How does a binder grip a surface that mixes greasy side chains with exposed polar backbone? This site on a bacterial 3-hydroxyacyl-CoA dehydrogenase offers loops and helices rich in methionine and proline, where any polar group that gets buried needs a partner to replace its water. Our binder is a nanobody, and numbering runs sequentially along each chain.

Target: MKIQGKVIVVTGGASGLGAATATHLVEQGVKVILVDMNQEQGNALQQQLGEQAEFVQLDVTDEQAVEAFFNHVENKYGQLNGLVNCAGIAPSAKVLGRNGIHELAMFQKVLNINVSGTFNMLRFAAALIAKYELQTDEEERGVIVNTASVAAFDGQIGQTAYSASKGAVVAMTLPLARELAREAIRVMTIAPGIMETPMLKGMPQNVQDALGQMVPFPPRLAKPQEFAQLVGHIFENSYLNGEVIRLDGAIRMAPK

Starting nanobody: QVQLVEYGGGSVQAGGYLRLSCVASGSIFPFDIRGWYRQAPGKERELVASITIDGNTNYADSVKGRFTISRDNAKNTVYLQMNSLKPEDTAVYYCAALAISGSYSDYWGQGTQVTVSS

This is the structural model for those sequences.
């Protein structure tokens, strides 16, 4: 779809992939609503992006707060045309760790944020997108883009909860795409590999280079802007639907 | 949610010492890498020290031999022992945590001021 002038929500939008995605979409003339728990980072990015961005502090797992948020979107913008789910957590824990047996509560928390939070956002987003009145030259109402990980496929030691959660995001892609097709809504999933982060960029160059050598090509960490470019392409390429794209430089993660 | 909170900042005379700590609440599991960063006024944030889950450490050249990073995985806490402090060490000190796997989740504290007067 043509995205200039459209309204898109980005979760996890205060940092990382979400922030890069929001920045890219604003540059393309999109009105972006950023949601995140981090008020200070969210406000800072809103100020940086200007009037094309709005930040809202939101817990994606809070059912009433998310419903109220989409009512706010409808009241203020009158439409919604996309959702990019970048919110998630990735704690590492072994089943049999130094501190004992893996806590079930942590496993459940990972699933609740990464899976239930993704679904909670998309179920309300889909309802609002479905209300969009197609113009004469338009064929689709919107796009939902979810974030998985290569850990859904190449999970490492300590990633059981994270891999399970991202496997669930992969798995729900096709049934969502099939179900929402009648509403002219596409559903896509991106599975990123190893991304550059502010903490990794602060590390010595030899550490960064060693991580980059794990990637067949290009032999470096991926940039968040490369994720954002793929999101933009998914919005513009109407035949991408019901699929999972690995964005990983052909990495296959070692066991540890 | 994971929240990182720094403790132990303050003012000290040159040659003195401080011990910073950082507790990660809302997570019962250790992170792959813990670190301390600092930002002086008008400068970019820079790495001070890092420590992996296995205990491997890395230090900025400006602090080697004076600062020691350690971690207590059971308490989900990282420490920075700062000895022989210099006025050049004056900065806001941030703790950070990294989960290597996946969603690019750096976690950062709000920072604690360290002031070293001459």
């Amino acid at each position: 779809m043509k995205i200039q002038g459209k309204v898109i929500v980005v979760t996890g939008g205060a940092s990382g992939l979400g922030a890069a995605t929001a920045t890219h979409l604003v540059e393309q003339g999109v009105k972006v609503i950023l949601v995140d728990m981090n008020q200070e980072q969210g406000n800072a990015l809103q100020q940086q992006l200007g009037e094309q961005a709005e930040f809202v502090q939101l817990d994606v797992t809070d059912e009433q707060a998310v419903e109220a948020f989409f009512n706010h979107v409808e009241n203020k913008y009158g439409q919604l045309n996309g959702l990019v789910n970048c919110a998630g957590i990735a704690p590492s824990a072994k089943v049999l760790g130094r501190n004992g047996i893996h806590e079930l509560a942590m496993f459940q928390k990972v699933l609740n944020i990464n899976v239930s939070g993704t679904f909670n956002m998309l179920r309300f987003a889909a309802a609002l997108i479905a209300k969009y009145e197609l113009q004469t030259d338009e064929e689709e109402r919107g796009v939902i883009v979810n974030t998985a990980s290569v850990a859904a496929f190449d999970g490492q030691i300590g990633q059981t909860a994270y891999s399970a959660s991202k496997g669930a995001v992969v798995a729900m892609t096709l049934p969502l795409a099939r179900e929402l097709a009648r509403e002219a809504i596409r559903v896509m999933t991106i599975a990123p590999g190893i991304m550059e982060t502010p903490m990794l960029k602060g590390m010595p160059q030899n550490v960064q280079d060693a991580l980059g050598q794990m990637v067949p090509f290009p032999p470096r960490l991926a940039k968040p802007q490369e994720f954002a470019q793929l999101v933009g392409h998914i919005f513009e390429n109407s035949y991408l639907n019901g699929e999972v794209i690995r964005l990983d430089g052909a990495i296959r993660m070692a066991p540890k | 949610q994971v929240q990182l909170v720094e403790y132990g900042g303050g003012s000290v005379q040159a040659g003195g010492y401080l011990r910073l700590s950082c507790v990660a609440s809302g997570s019962i599991f250790p992170f792959d890498i813990r670190g301390w960063y600092r930002q002086a006024p008008g400068k970019e944030r820079e790495l001070v020290a890092s420590i992996t889950i296995d205990g491997n450490t890395n230090y900025a050249d400006s602090v080697k031999g004076r600062f020691t990073i350690s971690r207590d995985n059971a308490k989900n806490t990282v420490y920075l022992q700062m000895n022989s402090l210099k006025p050049e060490d004056t900065a806001v000190y941030y703790c950070a945590a990294l989960a290597i796997s996946g969603s690019y989740s750096d976690y950062w504290g709000q920072g604690t001021q360290v002031t070293v007067s001459s």

Every structure and binding change here comes from computer prediction, with nothing measured at the bench. Each mutant is built on the best design so far and compared with it.

Problem: Is the A99N/D106S mutant predicted to hold the target more tightly?

Solution: Seemingly not; its grip loosens. Beforehand, Ala99 in the binder's CDR3 only grazes target Ala90, while binder Asp106 hydrogen-bonds to target Thr197 and the Met199 backbone. The mutant has no reliable placement, and we cannot yet tell which mutation is responsible.

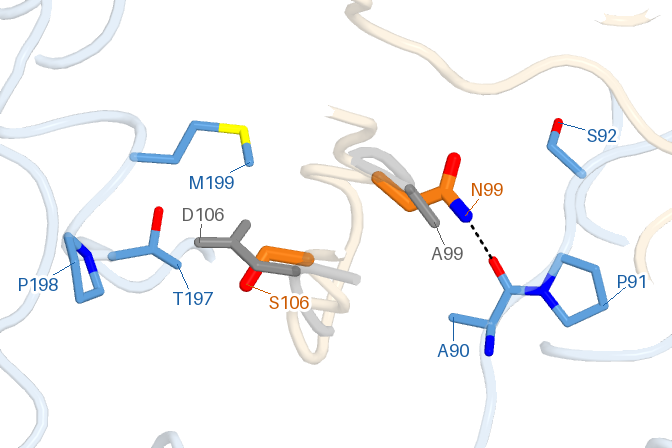
A99N/D106S near target Ala90, Thr197 and Met199, with old side chains gray, new ones orange and target residues blue. The close-ups each come from a single predicted structure, whose polar contacts are dashed; some don't hold up in repeat predictions, and the text doesn't count them.

Problem: If you try D106I, what change in computed binding do you anticipate?

Solution: A decline, with no trustworthy pose. Isoleucine might seem a good neighbor for target Met199, but its side chain cannot accept the hydrogen bonds that aspartate does, which probably explains the loss.

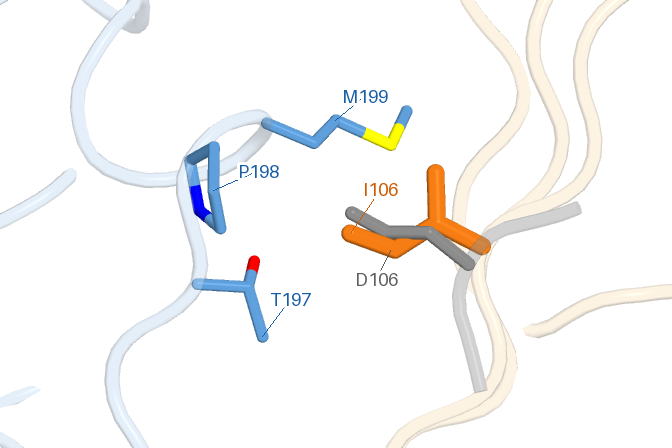
D106I beside target Thr197, Pro198 and Met199.

Problem: Does A96V weaken or strengthen the modelled grip?

Solution: Neither; it is essentially unchanged. At the base of the binder's CDR3, alanine and valine both rest against target Met199. The extra carbons find no new partner, so alanine stays.

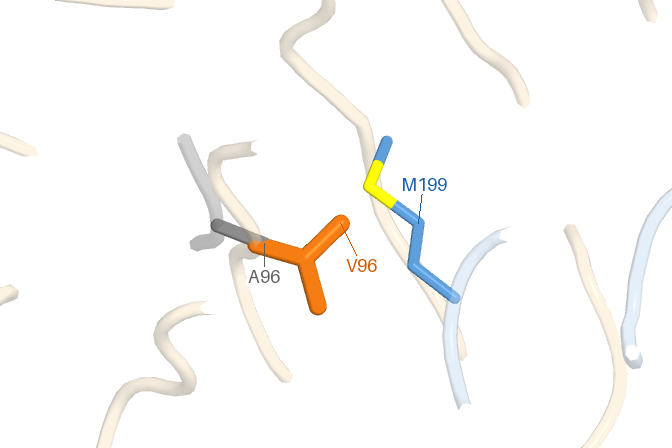
A96V beside target Met199.

Problem: Does S27I damage predicted binding?

Solution: It doesn't; binding is stable. Ser27 in the binder's CDR1 just brushes target Met106, whereas isoleucine lies against target Pro91. This nonpolar contact brings no clear advantage, and we keep serine.

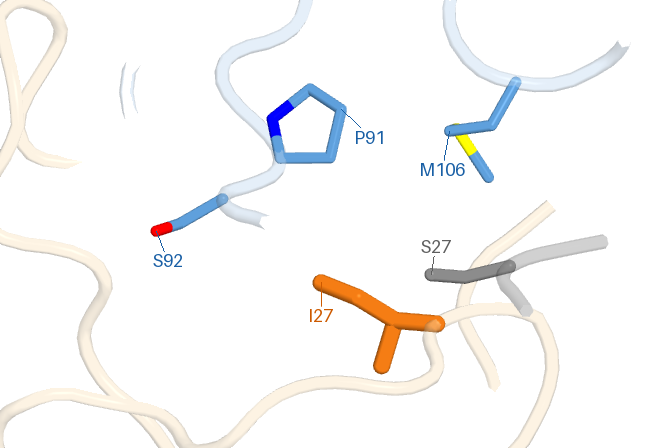
S27I with target Pro91, Ser92 and Met106.

Problem: Should we expect G35W to hold on more tightly?

Solution: Seemingly not; the hold weakens, and the binder cannot be placed with confidence. Its Gly35, at the end of CDR1, sits at the edge of contact with target Met199. There is probably too little room for an indole ring.

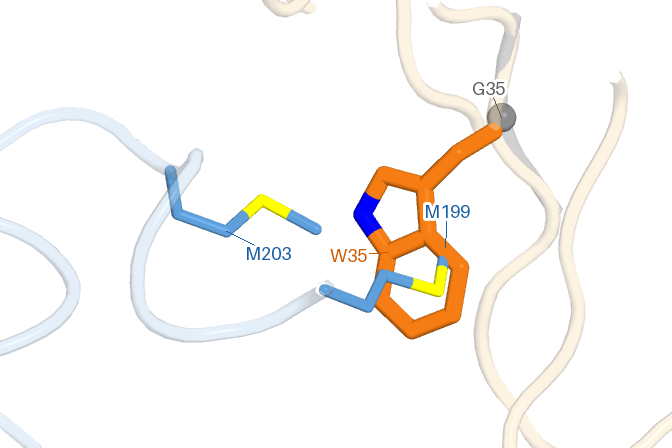
G35W laid onto the earlier design's pose, near target Met199 and Met203.

Problem: What outcome for binding would you predict from D106K?

Solution: A decline, again without a dependable pose. Lysine puts a long, positive hydrogen-bond donor where an acceptor meets target Thr197 and Met199. Like isoleucine, it seems unable to do the aspartate's job.

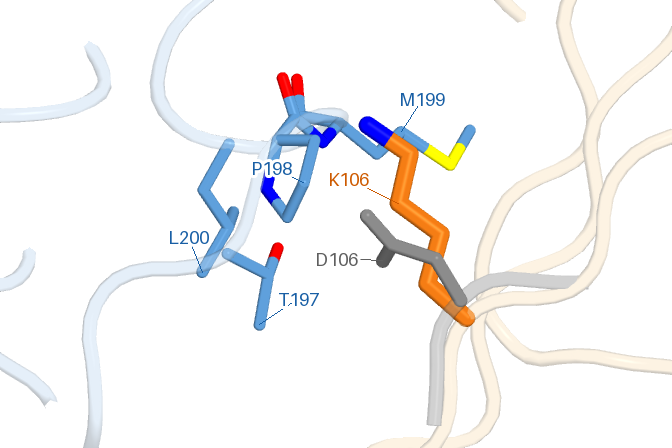
D106K laid onto the earlier design's pose, near target Thr197 and Met199.

Problem: Which way does A99N alone move the predicted grip?

Solution: It strengthens it, giving a new best design so far. Where alanine hardly reaches target Ala90, asparagine hydrogen-bonds to that residue's backbone, apparently outweighing a lost contact between binder Leu98 and target Met199. This also points to D106S as the liability in our first mutant. We carry A99N forward.

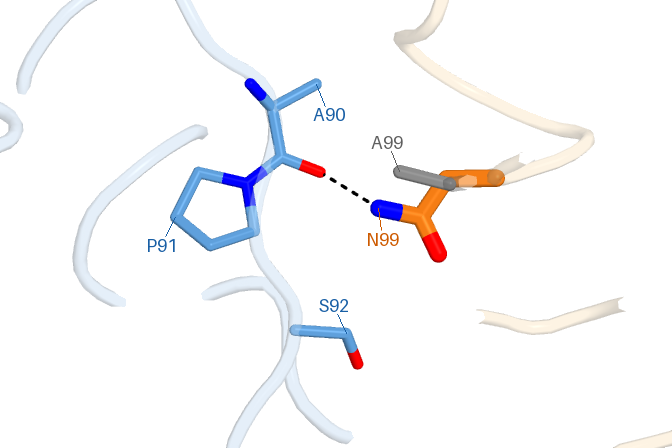
A99N beside target Ala90, Pro91 and Ser92.

Problem: Assess whether P30L harms modelled binding.

Solution: It doesn't; binding holds steady. Proline and leucine at this CDR1 position both merely skim target Ser92, suggesting that the side chain contributes little. Proline remains.

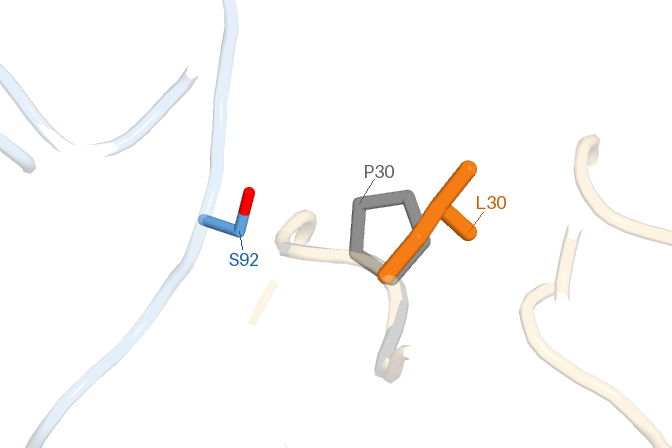
P30L near target Ser92.

Problem: Does S103R cling more tightly in the prediction?

Solution: Seemingly not; its grip loosens. Ser103 in the binder's CDR3 scarcely meets target Ala90, and arginine presses against it. The added contact does not explain the decline, though bringing a charge into the interface without a partner may be costly.

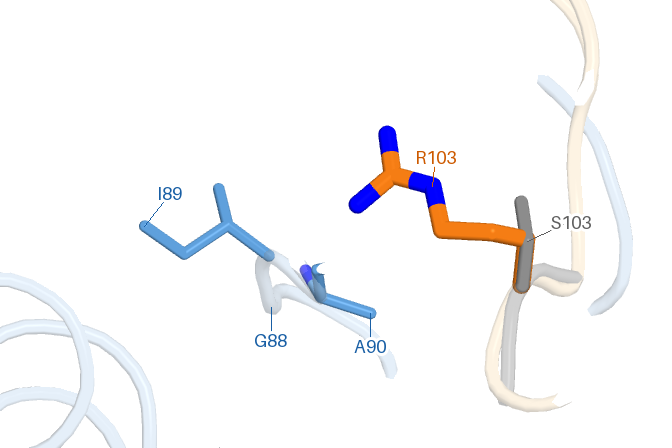
S103R with target Gly88, Ile89 and Ala90.

Problem: Suppose you try G35Y. What happens to computed binding?

Solution: It falls sharply, and no convincing pose emerges. As with tryptophan, an aromatic ring replaces the binder's tiny glycine near target Met199. Crowding, of the interface or the nanobody's own fold, would account for both results.

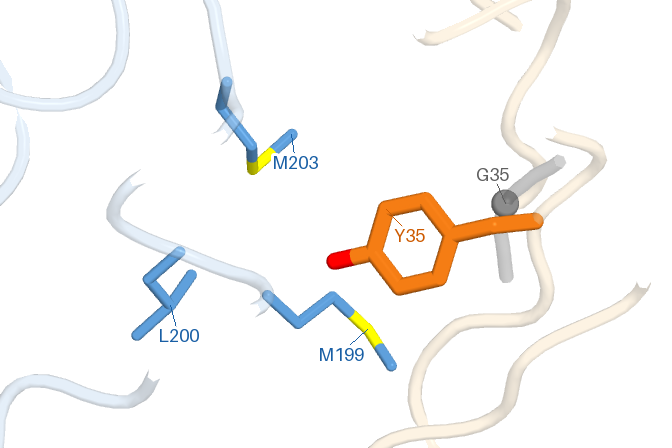
G35Y near target Met199, Leu200 and Met203.

Problem: Is R34Y/D106P expected to weaken or strengthen the grip?

Solution: It weakens it greatly, leaving the pose uncertain. Arg34 in the binder's CDR1 has only a glancing contact with target Met199, while proline removes the carboxylate of binder Asp106 and constrains the backbone. Earlier results make D106P suspect, but we cannot separate the mutations.

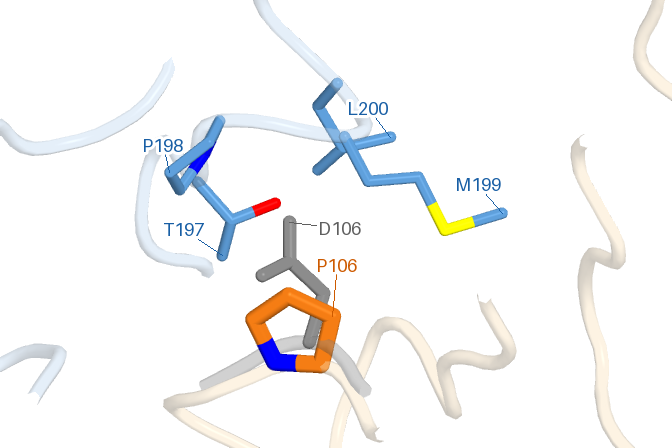
D106P beside target Thr197, Pro198, Met199 and Leu200.

Problem: Does F29Y hurt binding in the model?

Solution: It doesn't; binding stays about level. Phe29 in the binder's CDR1 leans on target Pro91 and Met106. Tyrosine keeps these, adds target Ser92 and Ala93, and hydrogen-bonds to target His102. More contacts need not mean a better design, and this mutant is set aside.

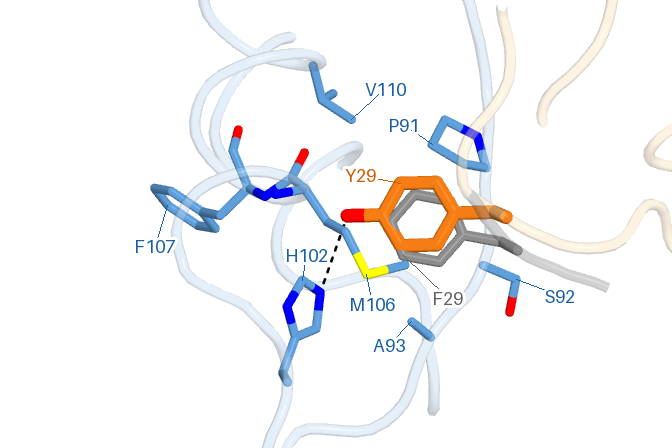
F29Y among target Pro91, Ser92, Ala93, His102 and Met106.

Problem: Is I28T/F29Y predicted to hold on more tightly?

Solution: Seemingly yes, and we keep both mutations. Binder Ile28 and Phe29 start against target Met106. Afterwards, Thr28 and Tyr29 hydrogen-bond backbone to backbone with target Ser92, and the ring lies against target Ser92, Lys94 and Ile157. Elsewhere, binder Ser27 gains contact with target Pro91, and binder Tyr104 bonds to the backbone of target Gly193. Since F29Y alone changes little, threonine probably lets CDR1 reseat, although we see it here only alongside tyrosine.

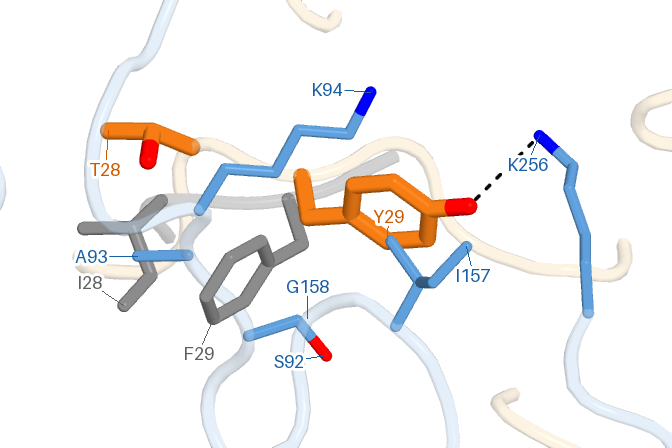
I28T/F29Y near target Ser92, Lys94 and Ile157, with the old binder laid onto the new pose.

Problem: What do you anticipate for modelled binding with I33W?

Solution: A steep decline, with no credible placement. Ile33 in the binder's CDR1 nestles against target Met199 and Met203. Tryptophan is also hydrophobic, but its broad, rigid ring is probably too large for that space.

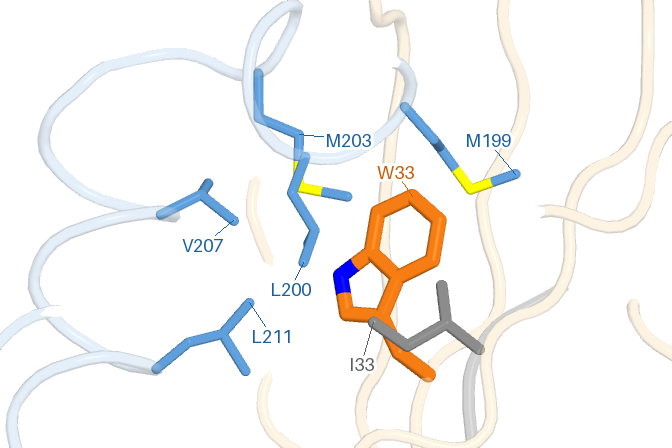
I33W near target Met199, Leu200, Met203, Val207 and Leu211.

Problem: Does Y29F/S101D loosen or tighten the computed grip?

Solution: Neither, to any real degree. Phenylalanine preserves the contacts of binder Tyr29, so the hydroxyl looks dispensable. In CDR3, aspartate keeps the hydrogen bond of Ser101 to target Gln159 but loses target Gln156 and Met253. Binder Leu98 and Ile100 gain packing while binder Tyr104 loses target Ser149, so the effects may cancel. Neither mutation is kept.

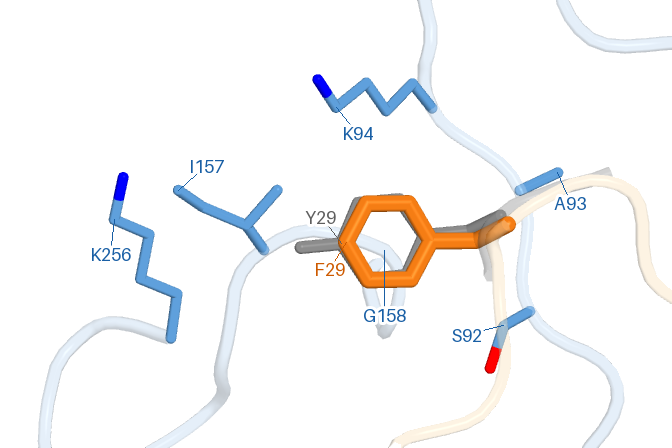
Y29F with target Ser92, Lys94 and Ile157.

Problem: Assess whether R34M damages predicted binding.

Solution: It doesn't; binding improves, and we keep the mutation. Methionine, like arginine, makes only marginal contact with target Met199, so direct contacts do not explain the gain. Binder Leu98 does regain its packing against that residue, hinting at an indirect effect on CDR3.

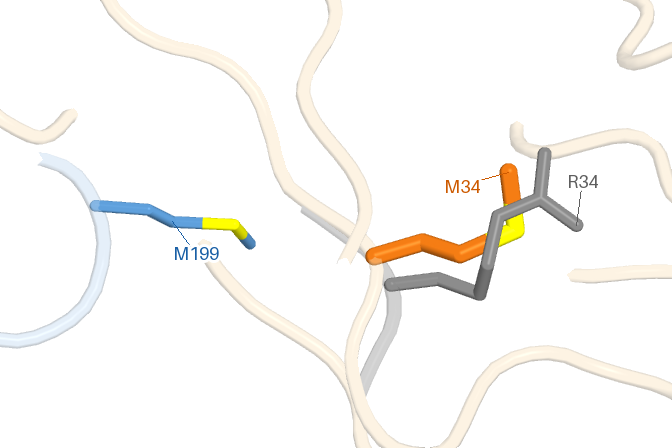
R34M near target Met199.

The best design overall carries I28T/F29Y/R34M/A99N. Its predicted binding is far better than that of the starting nanobody, and its interface is modelled with confidence.

Final nanobody: QVQLVEYGGGSVQAGGYLRLSCVASGSTYPFDIMGWYRQAPGKERELVASITIDGNTNYADSVKGRFTISRDNAKNTVYLQMNSLKPEDTAVYYCAALNISGSYSDYWGQGTQVTVSS

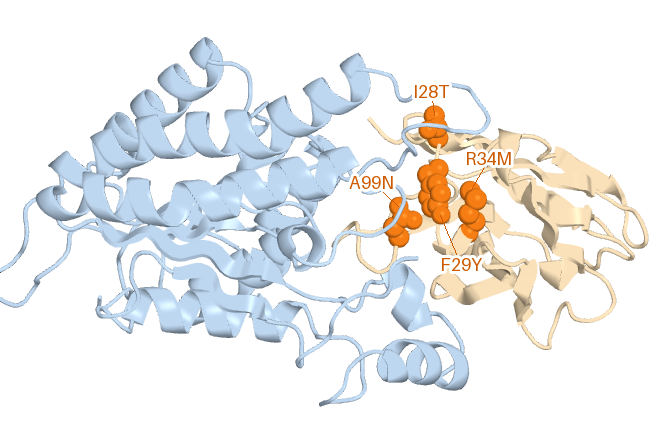
The whole final complex, with the target pale blue, the binder pale orange and side chains that differ from the start as orange spheres.

What, then, does this target want? The predictions favor a snug, largely nonpolar collar around target Met199, formed by binder Ile33, Tyr37, Ala96, Leu98 and Trp108. Beside it they favor aspartate at binder position 106, accepting hydrogen bonds from target Thr197 and the Met199 backbone. Every mutant lacking that aspartate fares worse.

Along the target loop around Ser92, they favor hydrogen bonding. Binder Asn99 supplies a small amide, which engages Ser92 in the final model, while Thr28 and an aromatic residue at 29 pair their backbones with the same serine. Methionine is preferred to arginine at binder position 34, probably for indirect reasons.

The rest of CDR3 completes the modelled interface. Binder Ile100 meets target Ile194 and Leu211, and binder Ser101 bonds to target Gln156 and Gln159. Binder Tyr104, whose replacement is untested, combines packing with hydrogen bonds at target Ser149 and Pro192.

The predictions argue against tryptophan at binder position 33, large aromatic rings at 35 and arginine at 103, and they give no clear reward for larger nonpolar side chains at 27, 30 or 96. They favor side chains that fit the available space and give the target's polar groups a partner.